# Fitting a helical minibinder to an NTF2 domain

A tryptophan sat in the binding site of this target, a nuclear transport factor 2 (NTF2) domain protein from Actinomycetota, among hydrophobic strands, a helix and a pair of aspartates. A 68-residue minibinder met this surface mainly through its fourth helix and the loop leading into it.

Target sequence: MPSAEHITDTVHRYIALVAKGGADELVELYADDATVEDPVGGEVHIGRQAIHGFYSAVDDVQRDCELVTLRVAGNEAAFHFRLTITAGEHRMVIEPIDVMAFDEDGKVAHMKAYWSAADVTHL

Starting binder: SLAEELAAMSLDELKELIRQVREGKKTAGERDRIKDGAAEVLTNPDMRVSSLAAILLFVLYAEIKEMQ

Predicted structure:
């Protein structure tokens, strides 16, 4: 069972990597057979290769990420964050709630992102 | 609708569409329809796209707006 401290550290690292990292570093947080469902009800990306492809789509996009609230319980974390995307003079903010379930090796085994267009602000 | 087509595109297809717009391979009318479709996907809570698809649709929208 990963510690609550490890889970907390992984979430903070996820937020930092979403802001300034790339798909190579992000995929290392995940188990080899992990799943990413973003948003819930949509496509499920299975395994590190699919997850890498998913995150690499936006490597060159100007973005910033801020953790708002984090809760850790058992082997899971639920957190609300703000993802700000800037393109020219235009800005968009997405505010998902993500839930991560961790495996015994301390990797993210399952990630689900809860959001819809109602959780997006256009500036 | 174009909004439904955009929402169904893969991330690779969205990246290719952005490239085509940047390279001037779309007419002004095509760009207008793409811009309006992207805006509908981004504002309609009944349309579901991944967070990264939403980012790419936003980039597409913003770049077309800059051309206008």

All structures and binding outcomes here were computed, and none was measured. Each variant was made from the best design up to that point, the parent sequence, and compared with it. Changes always refer to binder residues.

## The loop and the fourth helix

V49A lowered computed binding. Both valine and alanine at this loop position only grazed the target's P39 and W115, but neighbouring contacts suffered: binder P45 left target A117, binder R48 left target P39, and binder S51 lost its backbone hydrogen bond to target D38. The branched valine may have helped hold the loop in shape.

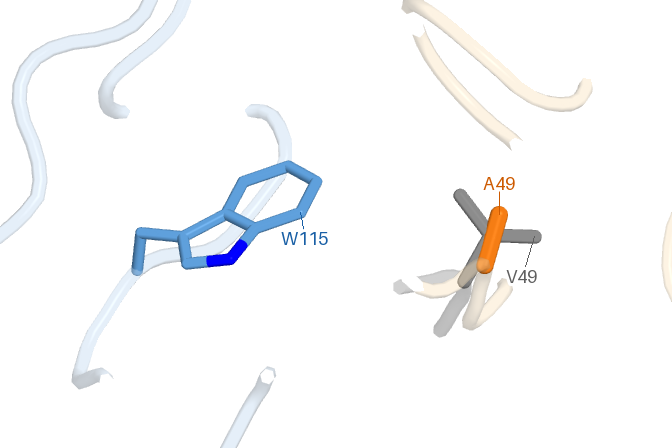
V49A beside target W115, with the old side chain in gray, the new one in orange and the target in blue. Each close-up shows one of several predicted models, with close polar atoms joined by dashes; some don't hold up in repeat predictions, and the text doesn't count them.

P45M with F58I underperformed badly in silico. In the loop, methionine added target A118 to the contact with A117. In the fourth helix, phenylalanine had covered target I85, A87, H90, R91 and M92, whereas isoleucine reached I85, M92 and I94. Losing the broad ring was a plausible cost, though so was losing proline's rigidity.

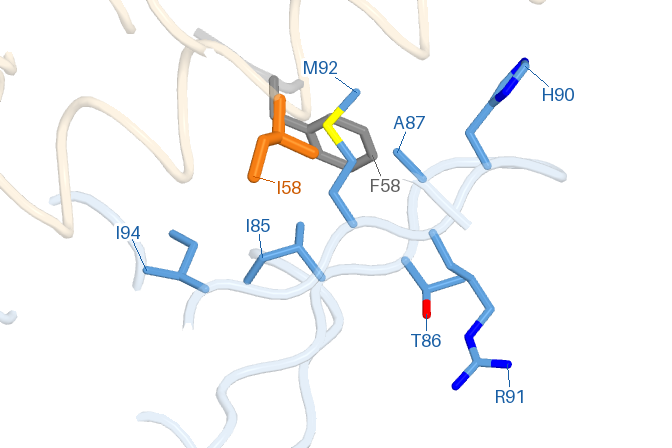
F58I among target I85, A87, H90, R91, M92 and I94.

R48Y greatly reduced predicted binding. The loop arginine had rested against target P39 and G41 and hydrogen-bonded to the G41 backbone. Tyrosine touched both, as well as G42, but lacked that bond, and binder S51 lost its backbone bond to target D38. A stiff, neutral ring apparently suited this target loop less than a flexible, charged chain.

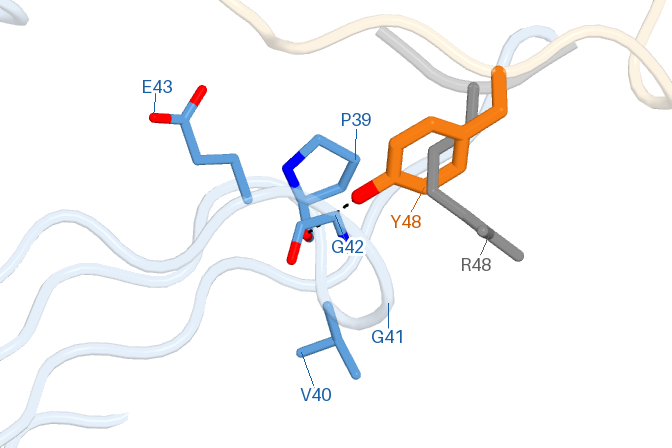
R48Y alongside the target stretch from P39 to E43.

S51R with A62V improved predicted binding, and both changes entered the parent sequence. Near the start of the fourth helix, serine had hydrogen-bonded to target D38 and touched W115. Arginine kept W115, reached F81, hydrogen-bonded to Y14 and formed salt bridges with D38 and D98. Farther along, valine added target A87 to alanine's contact with H90. Pairing a long cationic side chain with both aspartates looked the larger contribution, although this variant did not separate the two changes.

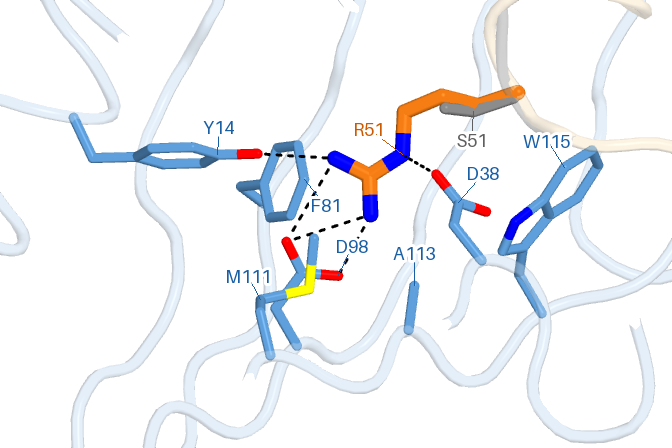
S51R among target Y14, D38, F81, D98 and W115.

## The flanks of the site

E66S left predicted binding essentially unchanged and was not kept. Near the end of the fourth helix, glutamate had only skimmed target A87 through H90, and serine made no lasting contact. There seemed to be little to lose here.

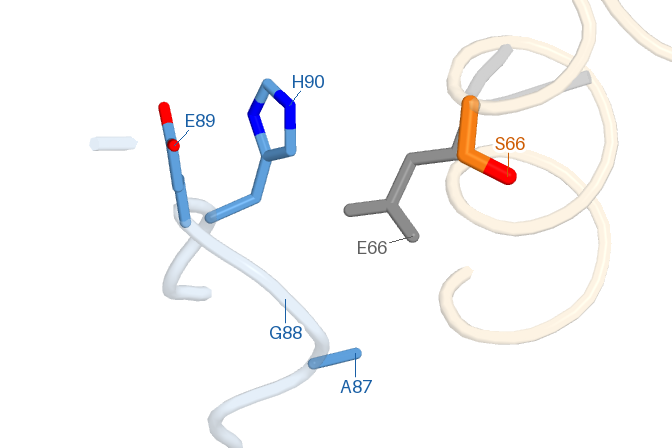
E66S near target A87, G88, E89 and H90.

With L42V and E66A together, computed binding went down. In the third helix, valine still touched target H122 but lost the backbone hydrogen bond that leucine had made to it. Alanine at 66 had no stable partner. Since serine had been tolerated there, position 42 was the likelier cause.

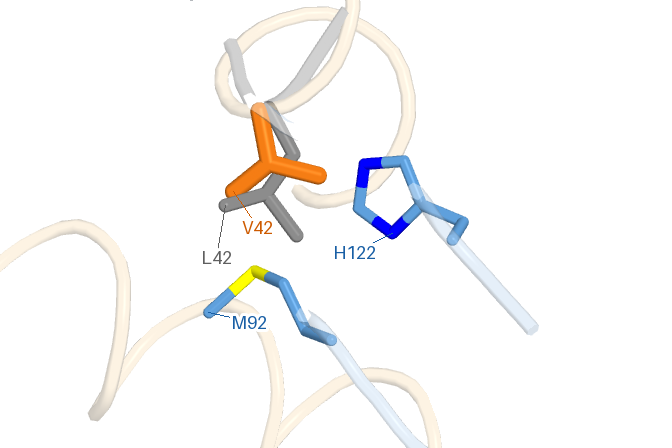
L42V beside target M92 and H122.

F58W was inferior by the score. Tryptophan retained all of phenylalanine's partners and added target T86, while target H90 lost its contact with binder K65 and gained a hydrogen bond from binder E66. These contacts did not explain the decline, a reminder that touching more residues need not mean fitting better.

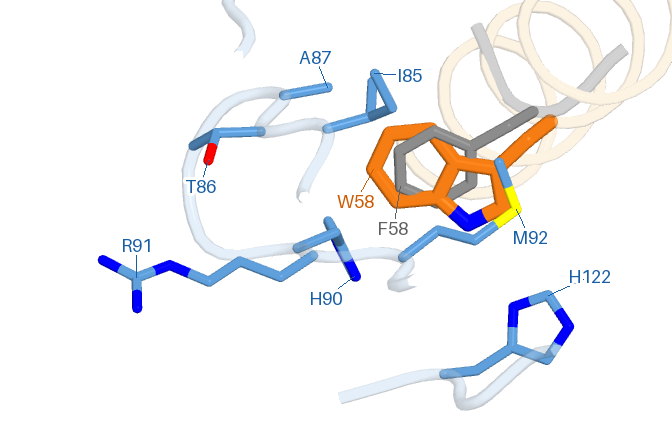
F58W among target I85, T86, A87, H90, R91 and M92.

R48K performed about as well as the parent sequence in silico, and arginine stayed. Lysine kept the contact with target G41 but gave up the hydrogen bond and the contact with P39, while binder P45 gained target A118. That bond therefore seemed dispensable, and a long, positive side chain may have been what tyrosine failed to supply.

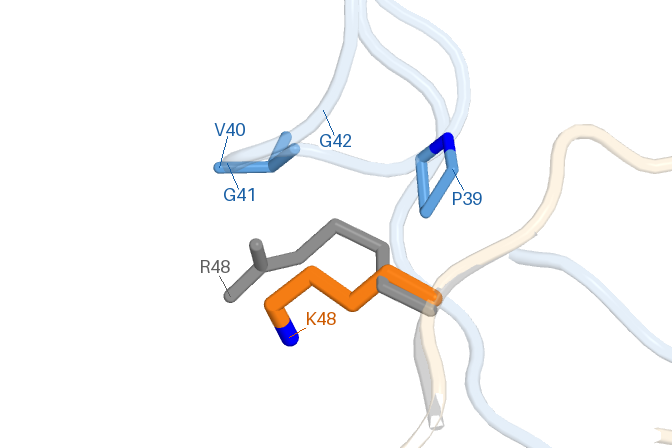
R48K next to target P39, V40, G41 and G42.

L42H with V49I reduced predicted binding. Histidine touched target M92 as well as H122 but lost the backbone bond to H122. Isoleucine remained as marginal to the interface as valine, and binder P45 left target A117. Either change could have shifted the binder's loop.

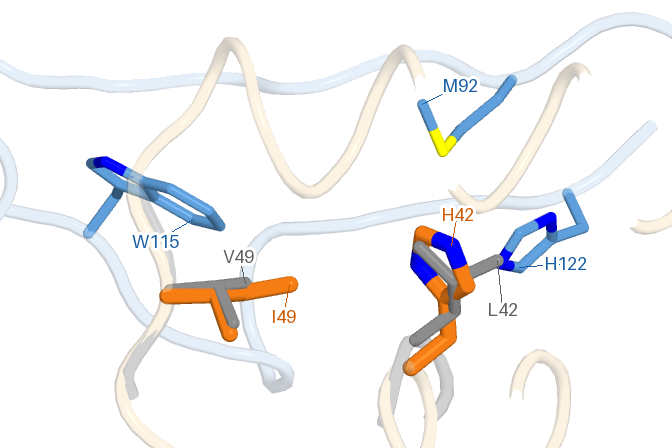
L42H and V49I with target M92, W115 and H122.

## The face of the fourth helix

Computed binding fell sharply with N44G and R51F. Loop position 44 only brushed target A117 before and after. Phenylalanine at 51 lay against target F81, L83, I94 and W115, and its backbone bonded to that of D38, but the salt bridges and the Y14 bond were gone. Hydrophobic contact probably could not replace those polar partnerships, though glycine may also have loosened the loop.

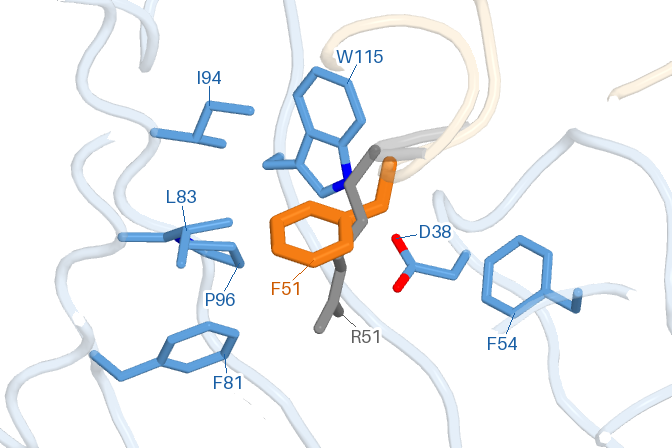
R51F among target D38, F81, L83, I94 and W115.

L52Q outperformed the parent sequence in silico and was carried forward. Like leucine, glutamine lay against F54 and V58 of the target helix, and it added a hydrogen bond to the backbone of target F54. Its methylene groups apparently preserved the packing while its amide supplied a polar link.

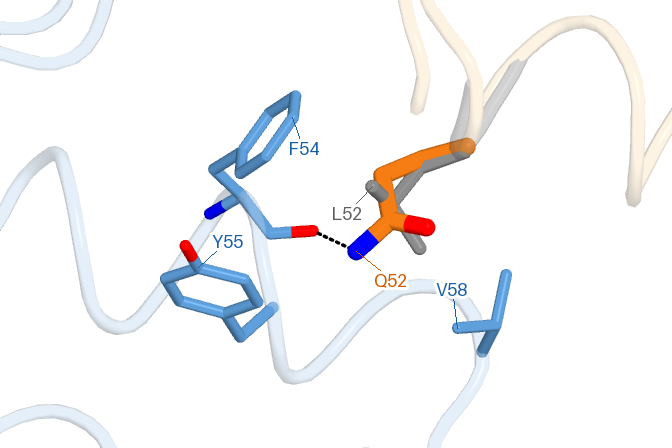
L52Q against target F54, Y55 and V58.

L42K with F58E was far inferior by the score. Lysine stayed against target H122 without the backbone bond, and glutamate kept only target M92 of the ring's partners. Binder R51 also lost its backbone bond to target D38. A carboxylate is costly to strip of water, so it probably suited this largely nonpolar patch poorly, although lysine may have shared the blame.

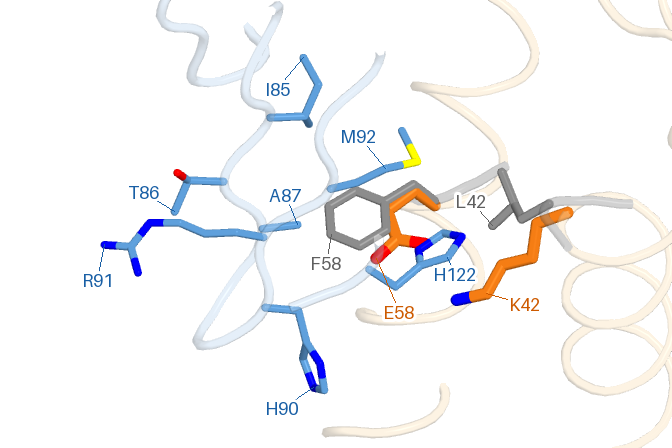
F58E and L42K with target I85, A87, H90, M92 and H122.

F58Q with V62H lowered computed binding. Glutamine likewise kept only target M92. Histidine preserved valine's contacts with target A87 and H90, but binder K65 left H90. The lost aromatic coverage again offered an explanation, without being isolated.

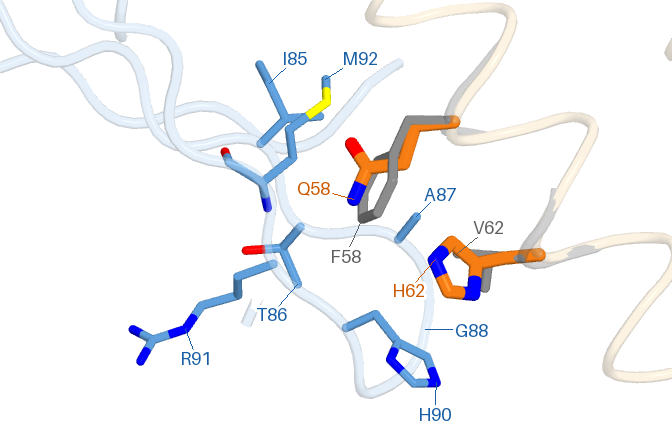
F58Q and V62H with target I85, A87, G88, H90 and M92.

R51Q underperformed in silico. Glutamine still hydrogen-bonded to target D38 and touched W115, adding P96, but it made neither the salt bridges nor the Y14 bond. Binder Q52 also lost its bond to the target backbone. This single change supported the idea that arginine's charge and reach mattered beyond simple polarity.

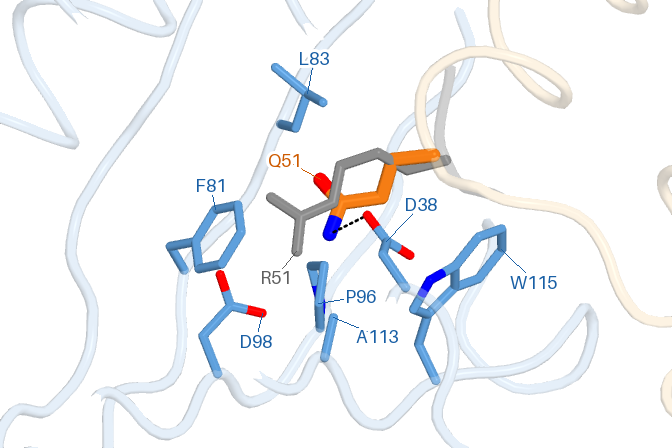
R51Q among target D38, P96, D98 and W115.

## Where the loop joins the helices

Predicted binding was much reduced by L42F with V49E. Phenylalanine touched target H122 without the backbone bond, and glutamate scarcely met the target. Binder R48, S50 and R51 each lost an interaction, although R51 and I55 gained others. A disturbed loop was a possible cause, but the two changes could not be disentangled.

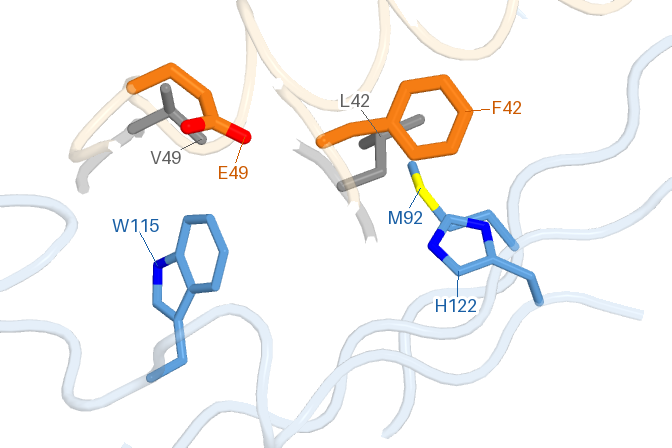
L42F and V49E with target M92, W115 and H122.

R51G sent computed binding steeply down. Glycine made only glancing contact with target D38, P39 and W115, and arginine's salt bridges and hydrogen bonds vanished. The drop was larger than with glutamine, plausibly because glycine also left the space empty and favors helices poorly.

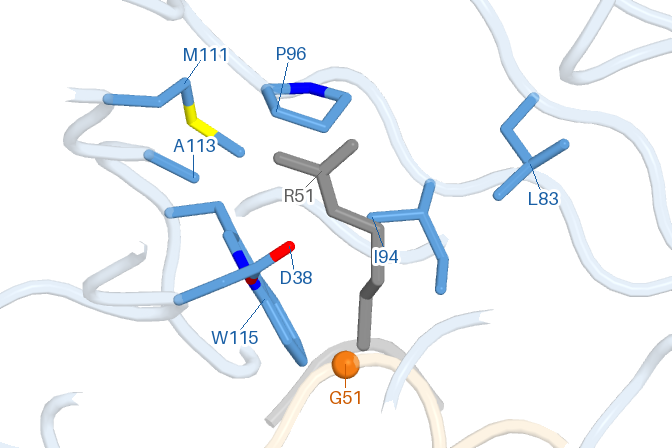
R51G among target D38, L83, I94, P96 and W115.

R48H proved inferior by the score. Arginine had leaned on target P39 and G41, whereas histidine found no consistent partner, and binder L42 and R51 lost their backbone bonds to the target. Like tyrosine and lysine before it, this shorter, mostly neutral ring pointed to a preference for a flexible cation.

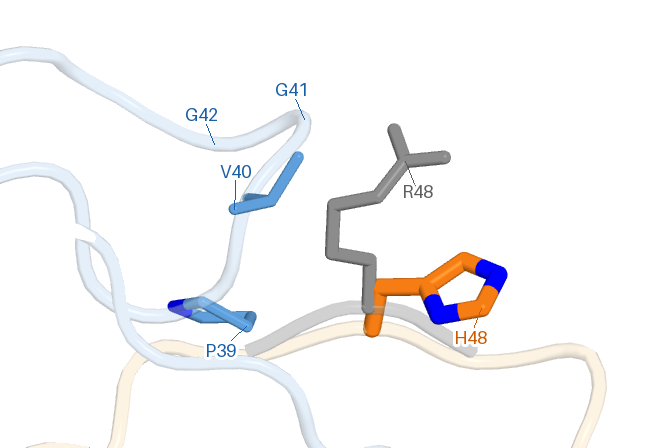
R48H next to target P39, V40, G41 and G42.

## Along the target's strands

With A54F, computed binding went up, and the change joined the parent sequence. This fourth-helix alanine had hardly reached target M92, I94 and W115. Phenylalanine pressed against them all and extended to A117 and V120. Filling that hydrophobic space apparently outweighed the packing lost between binder L42 and target H122, and between binder S50 and target F54.

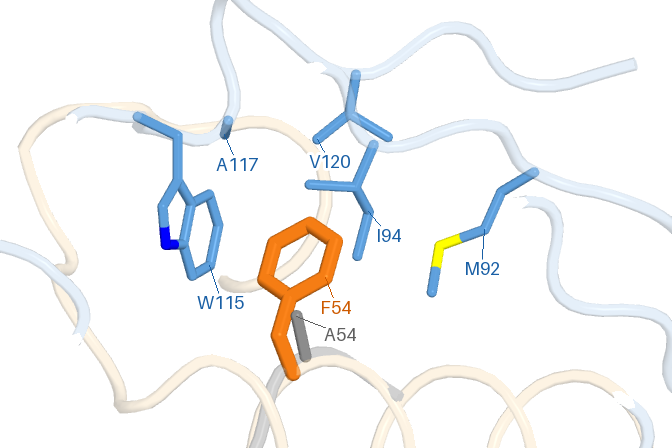
A54F among target M92, I94, W115, A117 and V120.

Q52L with F58L strongly underperformed in silico. Leucine at 52 added target Y55 and A57 to its contacts but reversed an earlier favorable change. Leucine at 58 kept target I85, A87 and M92 while losing H90 and R91, and binder V59 and E66 also lost contacts. Both changes may have contributed.

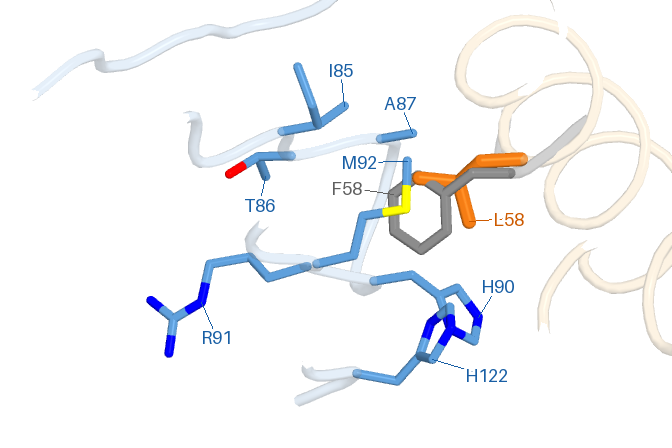
F58L among target I85, A87, H90, R91 and M92.

## The interface as a whole

The best design carried S51R, L52Q, A54F and A62V. Its predicted binding was far better than that of the starting binder, and its interface was modelled with confidence.

Final binder: SLAEELAAMSLDELKELIRQVREGKKTAGERDRIKDGAAEVLTNPDMRVSRQAFILLFVLYVEIKEMQ

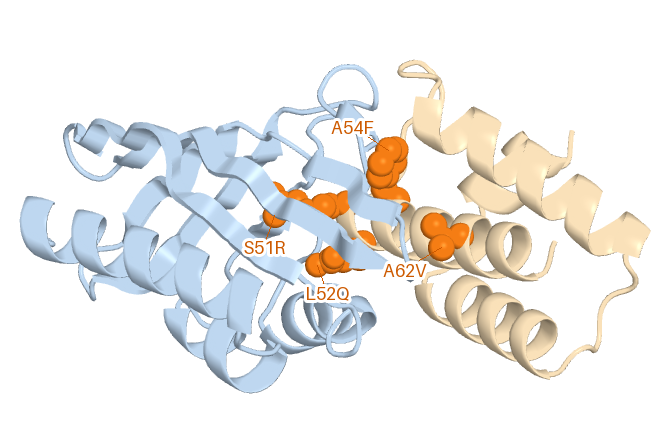
The final complex, with the target in pale blue, the binder in pale orange and the side chains that differ from the start as orange spheres.

The predictions favored a fourth helix that combined a charged anchor with aromatic packing. Arginine at binder position 51 engaged target D38, D98 and Y14, phenylalanine at 54 filled the space beside target W115, and phenylalanine at 58 covered the patch around target I85, H90 and M92. Glutamine was preferred to leucine at 52, although its hydrogen bond did not persist in the final model. Binder I55, L56, V59 and V62 supplied further nonpolar contact, with none tested alone.

Outside that helix, the predictions favored arginine or lysine at binder position 48, valine at 49 and probably leucine at 42, which was only ever changed alongside another residue. Position 66 tolerated serine. The changes to avoid were neutral replacements at 51, rings at 48, alanine at 49 and tryptophan at 58, along with smaller or polar residues at 58, on the weaker evidence of paired changes.